The target was an endonuclease from Bacteroidota, or possibly one domain of it. Its site spanned β-strands, neighbouring helices and loops, mixing aromatic and aliphatic side chains with charged ones.

Target sequence: MGKNGYVYIVSNTHRTMFYIGVTSDLESRAYQHENGLMKGFSKKYNCVDLIYYEVFNHIEPAIAREKVLKKWKREWKERIILEMNPEMRRLNDEVFRFN

The starting design was a helical minibinder of 87 residues: SEEKEVIEKLKEILEKIEEKGYKIGEFVEDIYEIRYYVIIKGGFNDKIYDILAFMLNVPSMADDEDDEDYKLSKEDVDFMLEVLDKL

Predicted complex (target, then binder):
């Protein structure tokens, strides 16, 4: 089974909330964050901007990383995000395209 | 079906969370195991992924002071149960 695992972070417009997830298909999951149930929950986070991801050869190390990241302080999460994505730009278009 | 089994298990977890004052901490590992199964197997309805992801992110969205005793709102539990009933 050759599926990659991805740990990812999505955020709201003001970047005040970080939502950490894991998937085997980053493109589909990013699309679903914009178009799925997340806007229907009572806490209206509207976390649809993909701002960070890490790639793993298997899902298990991605899950382990996710559990670590979820325990991190906000400043630590911000540091790794800014290393990859200094402006915290939406990366959604990059994962929707092969280019 | 496998999807039907996951749906029923999620309903059972949500009902138990409701019975226990909406505290989710006791069930976090069970929810992780279900998500692992769903991810590895693939082919599940996307709404199941959203429900699993929401429940596992409640701690990171909270104000923090309550560490492991975070709660789901009644509204969100009802919403998730309603979604699951329609699948």
């Amino acid at each position: 089974m050759g599926k990659n695992g991805y740990v990812y972070i999505v955020s709201n417009t003001h970047r005040t909330m970080f939502y950490i997830g894991v998937t085997s298909d980053l493109e589909s999951r990013a699309y679903q964050h914009e178009n799925g149930l997340m806007k229907g929950f009572s806490k209206k986070y509207n976390c649809v901007d993909l701002i960070y991801y890490e790639v793993f050869n298997h899902i298990e190390p991605a899950i382990a990383r996710e559990k670590v990241l979820k325990k991190w302080k906000r400043e630590w999460k911000e540091r790794i995000i800014l290393e990859m994505n200094p402006e915290m730009r939406r990366l959604n278009d990059e994962v929707f395209r092969f280019n | 079906s496998e999807e039907k089994e996951v749906i029923e298990k999620l309903k059972e977890i949500l009902e138990k969370i409701e019975e226990k004052g909406y505290k989710i901490g006791e069930f976090v590992e069970d929810i992780y195991e279900i998500r692992y199964y769903v991810i590895i197997k693939g082919g599940f309805n996307d709404k199941i992924y959203d429900i699993l992801a929401f429940m596992l992110n409640v701690p990171s969205m909270a104000d923090d002071e309550d560490d492991e005793d975070y709660k789901l709102s009644k509204e969100d539990v009802d919403f998730m149960l309603e979604v699951l009933d329609k699948l």

All structures and binding effects described here were computed, not measured.

Initially, the binder's second helix lay against target Ile59, Glu60, Ile63, Glu66 and Lys67. Its third ran past target Tyr19, Arg29 and Leu37, and its fourth covered the loop bearing Phe41 and Ser42. Each round changed the incumbent, the best design so far, and was compared with it.

With R35E and D46E engineered into the binder, the target was predicted to find it an essentially unchanged partner. In the second helix, position 35 exchanged a salt bridge to target Glu66 for a like-charge approach, while touching Val22 and escaping repulsion from Lys70. The longer Glu46 formed a salt bridge to target Arg29, which may have offset the loss.

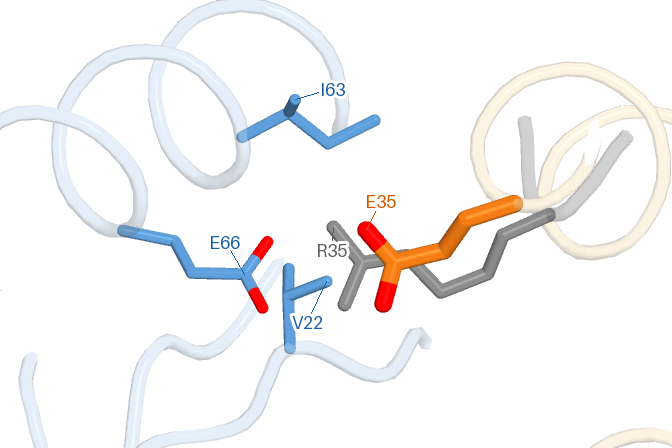
R35E near target Val22, Ile63 and Glu66, with the old side chain gray, the new one orange and target residues blue. Dashes in these pictures mark polar contacts in a single prediction; only those that persist from model to model count as bonds in the text.

Following E29K, Y49H and I51L, the complex showed severely impaired predicted binding. Binder Glu29 had only grazed target Lys67, and Tyr49 had brushed Arg29 and Gln32, while Ile51 rested on Leu37. A new lysine near Lys67 might be repelled, but the variant had no reliable placement from which to judge the cause.

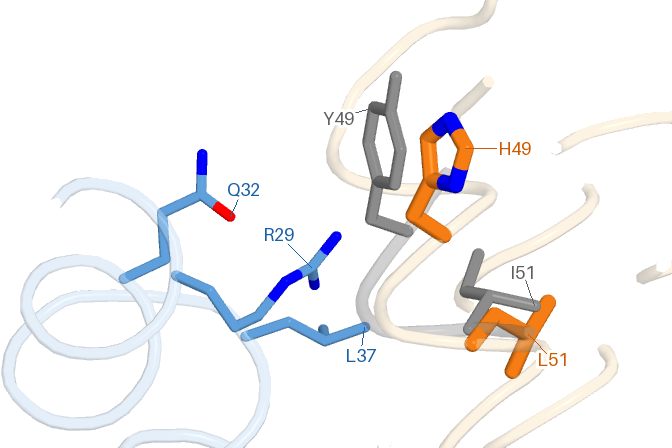
I51L and Y49H with target Arg29, Gln32 and Leu37.

K47R, N57E and F79N together were a large computed loss for binding. Binder Lys47 had lain against target Leu37, Asn57 had hydrogen-bonded to the Ile20 backbone, and Phe79 had covered Leu37, Gly40 and Phe41. No dependable pose emerged. Losing an aromatic ring and placing a charge against the strand were both plausible costs.

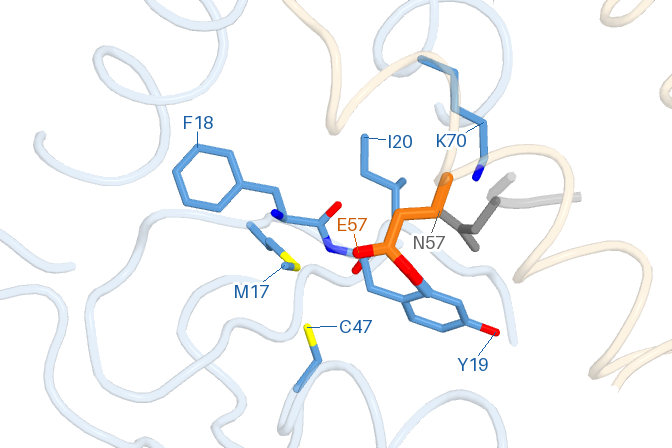
N57E among target Phe18, Tyr19, Ile20 and Lys70.

In silico, K47I, D50T and D76T left affinity about where it was. Binder Thr50 gave up the salt bridge to target Arg29 and hydrogen bonds to Gln32 and Leu37, while Thr76 in the fourth helix let go of Phe41 and Ser42. Ile47 and Thr50 both reached Phe41, so nonpolar packing may have compensated.

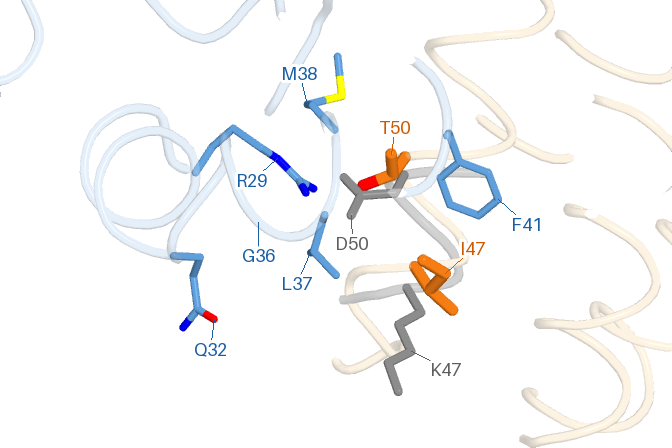
D50T and K47I near target Arg29, Gln32, Leu37, Met38 and Phe41.

The I51R and F54H variant was predicted to perform worse than the incumbent. In the third helix, binder Ile51 had packed against target Leu37, and Phe54 against Phe41. More polar side chains probably suited this oily patch poorly, although the variant's position was too uncertain to show it.

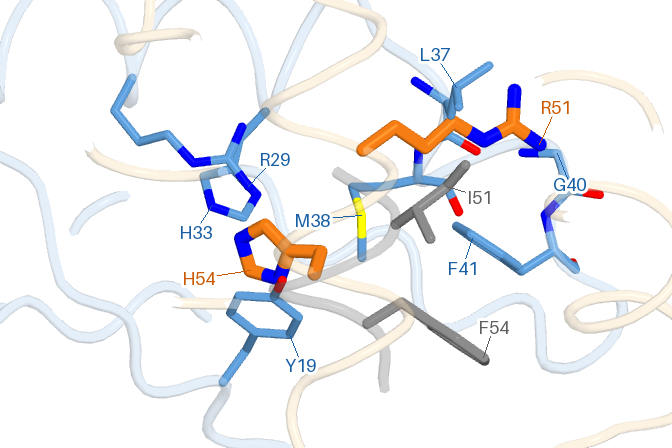
F54H and I51R, laid onto the earlier design's pose, near target Tyr19, Leu37 and Phe41.

With D76L and V83W, the binder was expected to grip the target less well. Leu76 still touched target Phe41 but could not hydrogen-bond to Ser42, and Trp83 merely met Leu37, as valine had. Since Thr76 had also lost those bonds in a neutral variant, the tryptophan's bulk or contacts shed elsewhere may have contributed.

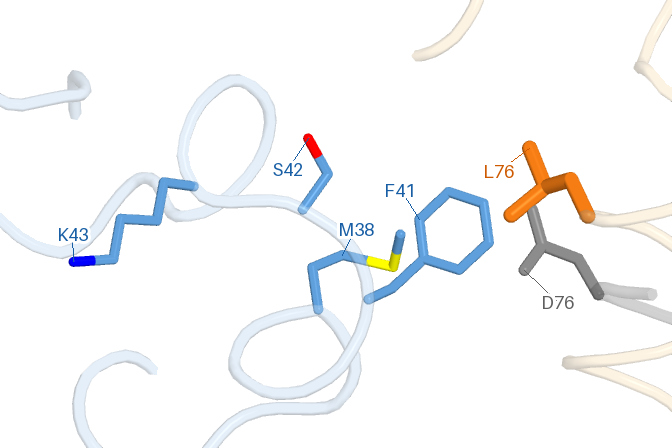
D76L beside target Phe41 and Ser42.

Given I34L and A53D, the binder became a far tighter predicted partner and the new incumbent. Position 34 had no lasting target contact before or after. In the third helix, Ala53 had bonded to target Tyr19 through its backbone; Asp53 also bonded to that tyrosine and added a salt bridge to Arg29, despite the nearby Glu66. Binder Tyr49 meanwhile engaged Arg29 and the Val22 backbone. The well-partnered carboxylate was the likelier cause, though it was not tested alone.

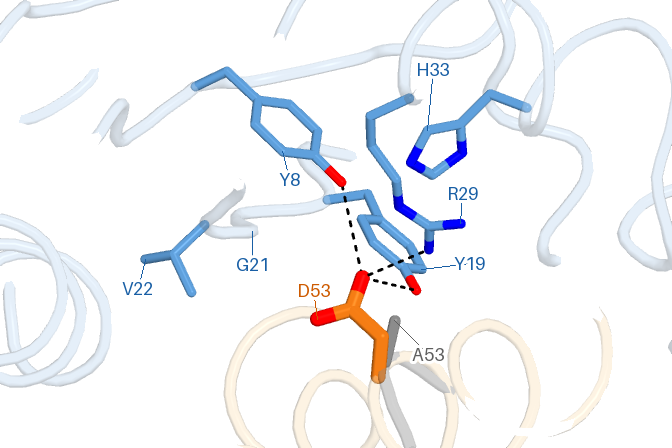
A53D with target Tyr19, Val22, Arg29 and His33.

Following Y36R, D50N and E65P, the modelled complex showed impaired binding. Binder Arg36 replaced a hydrogen bond to target Glu60 with a salt bridge, while Asn50 reduced the Arg29 salt bridge to a hydrogen bond. Pro65 lost a bond to the backbone of target Lys73 and, lacking an amide hydrogen, may have disturbed the end of the third helix.

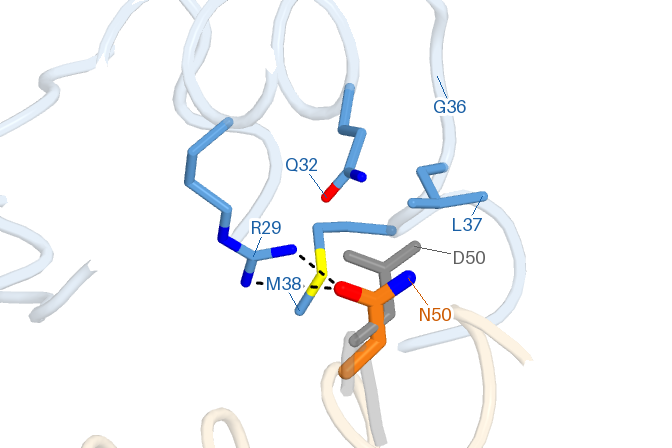
D50N near target Arg29, Gln32 and Leu37.

Y32F, R35A and I39L, all in the second helix, amounted to a predicted loss. Phe32 left target Lys67, Ala35 could not pair with Glu66, and binder Tyr36 disengaged from Glu60. Leu39 extended its packing from target Ile59 to Val22 and Ile63, apparently too little to repay the lost polar contacts.

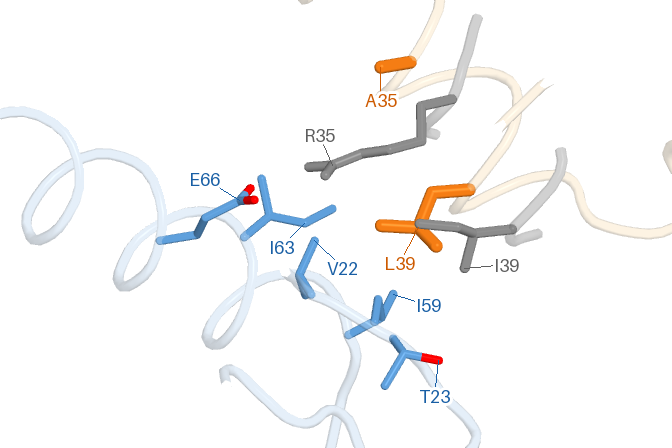
I39L and R35A with target Val22, Ile59, Ile63 and Glu66.

In silico, Y49F and D50N raised affinity, and both were carried forward. Phe49 lost its hydroxyl's bond to the target Val22 backbone but stayed against Arg29. Asn50 again hydrogen-bonded to Arg29 in place of a salt bridge, and packed on Leu37 and Met38. With binder Asp53 already pairing with that arginine, a neighbouring acid may have been dispensable, although the contacts did not clearly explain the gain.

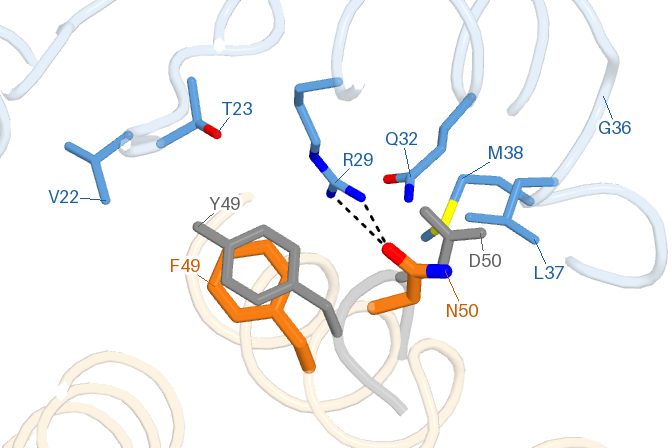
D50N and Y49F near target Val22, Arg29, Leu37 and Met38.

The R35E and F79Y variant performed far worse than the incumbent in the predictions. Binder Tyr79 covered target Gly40 and Phe41 just as phenylalanine had. Glu35 again faced target Glu66 with like charge, and binder Tyr36 lost its bond to Glu60. The charge reversal was the likelier culprit, this time without D46E as a possible counterweight.

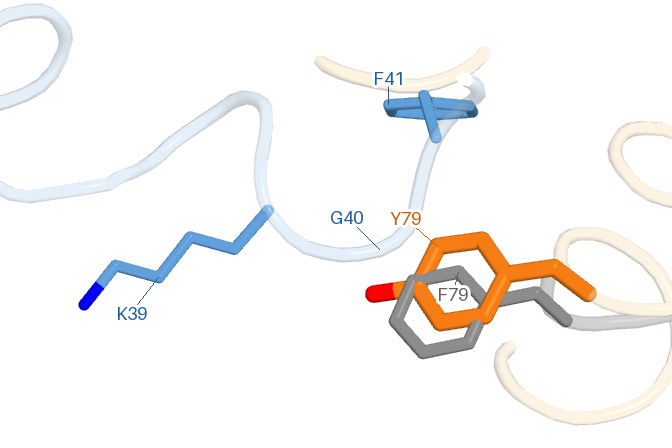
F79Y beside target Lys39, Gly40 and Phe41.

With N57H, D63G and D66I, the computed grip was much weaker. Binder His57 kept the bond to the target Ile20 backbone, added one to Glu66 and packed more widely along the strand. Positions 63 and 66 had little contact before or after. The contacts did not explain the decline; crowding by the ring or a helix loosened by glycine were possibilities.

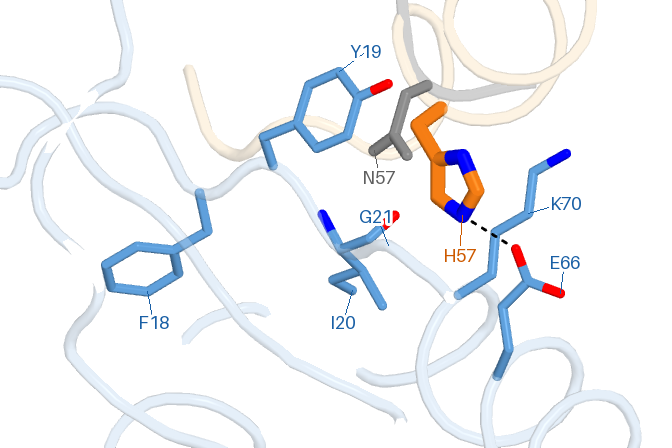
N57H among target Tyr19, Ile20, Gly21 and Glu66.

Carrying Y32F, Y70L and F79Y, the binder was predicted to be much the same partner, and the incumbent stayed. Phe32 retained target Lys67, Tyr79 retained Gly40 and Phe41, and loop position 70 gave up only a glancing touch on Lys44. The hydroxyls at 32 and 79 seemed to matter little.

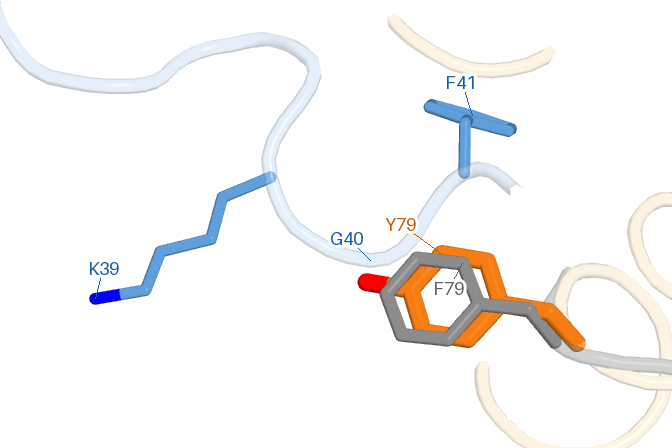
F79Y with target Lys39, Gly40 and Phe41.

Following N57M, S73Q and F79S, predicted binding was impaired. Binder Met57 packed on target Tyr19 and Leu37 but lost the bond to the Ile20 backbone. Ser79 lost Gly40, and Gln73 only skimmed Ser42. The binder shifted, its Tyr36 moving from target Glu60 to Glu66, which suggested that the amide at 57 or the ring at 79 had helped hold it in register.

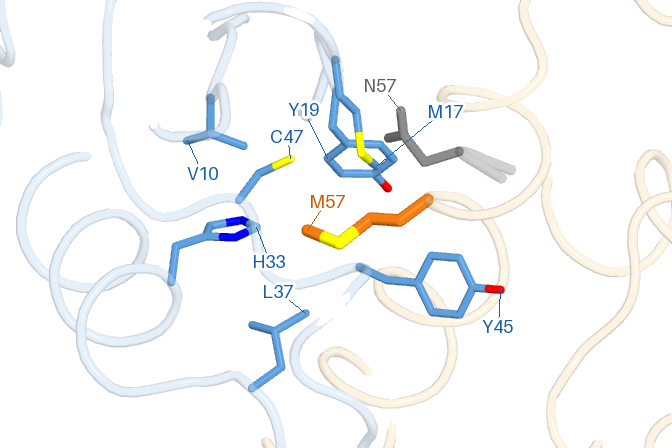
N57M near target Tyr19, His33, Leu37 and Tyr45.

S60V, E65L and F79Y were a computed gain for binding and passed into the incumbent. In the third helix, Ser60 and Glu65 had lacked persistent contacts; Val60 now packed on target Ile20 and Lys70, and Leu65 on Thr16 and Met17. Tyr79 again matched the contacts of phenylalanine, so the added nonpolar burial was the more probable source.

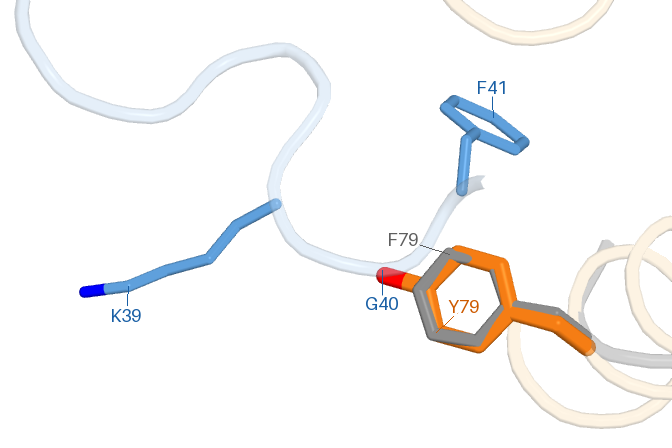
F79Y against target Lys39, Gly40 and Phe41.

In silico, N50Y and M61Y lowered affinity sharply. Binder Tyr50 packed on target Arg29, Leu37 and Met38 but lost the hydrogen bond to the arginine. Met61 had nestled among target Met17, Tyr19 and Tyr45, whereas Tyr61 reached only Met17. Rigid rings probably fitted poorly where smaller or more flexible side chains had served.

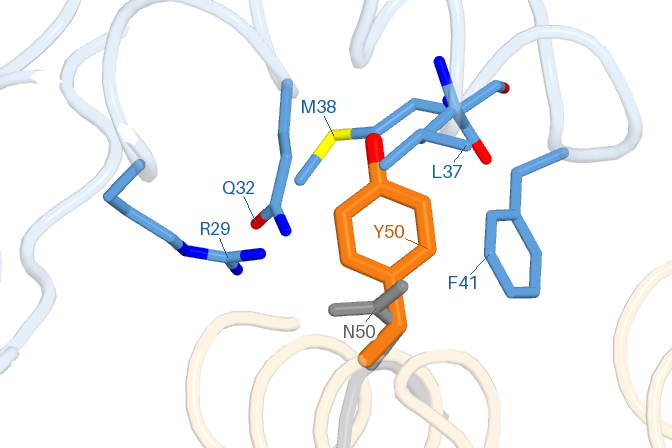
N50Y near target Arg29, Leu37 and Met38.

The best design overall combined I34L, Y49F, D50N, A53D, S60V, E65L and F79Y. It was predicted to bind far better than the start, with a confidently modelled interface.

Final sequence: SEEKEVIEKLKEILEKIEEKGYKIGEFVEDIYELRYYVIIKGGFNDKIFNILDFMLNVPVMADDLDDEDYKLSKEDVDYMLEVLDKL

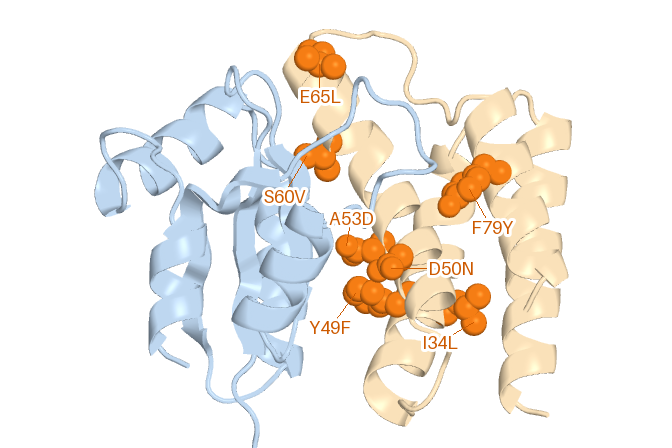
The final complex, with the target pale blue, the binder pale orange and side chains differing from the start as orange spheres.

The predictions favored a third helix that carried most of the interface, with polar anchors amid nonpolar packing. Binder Asp53 paired with target Arg29 and Tyr19, supported by a ring at 49 and a modest side chain at 50, while Asn57 bonded to the Ile20 backbone. Phe54 and the flexible Met61 covered the target's aromatic and methionine surface, and aliphatic residues at 60 and 65 extended the packing toward Ile20 and Met17. On one flank, the favored designs kept Arg35 opposite target Glu66 and Tyr36 against Glu60. On the other, they kept Asp76 at target Ser42 and either aromatic ring at 79 over Gly40 and Phe41.

The predictions disfavored variants with more polar residues at binder positions 51 and 54, small polar ones at 79, tyrosines at 50 and 61, proline at 65, a replacement for Asn57, or an uncompensated loss of Arg35. Because changes always came in groups, these preferences remained inferences.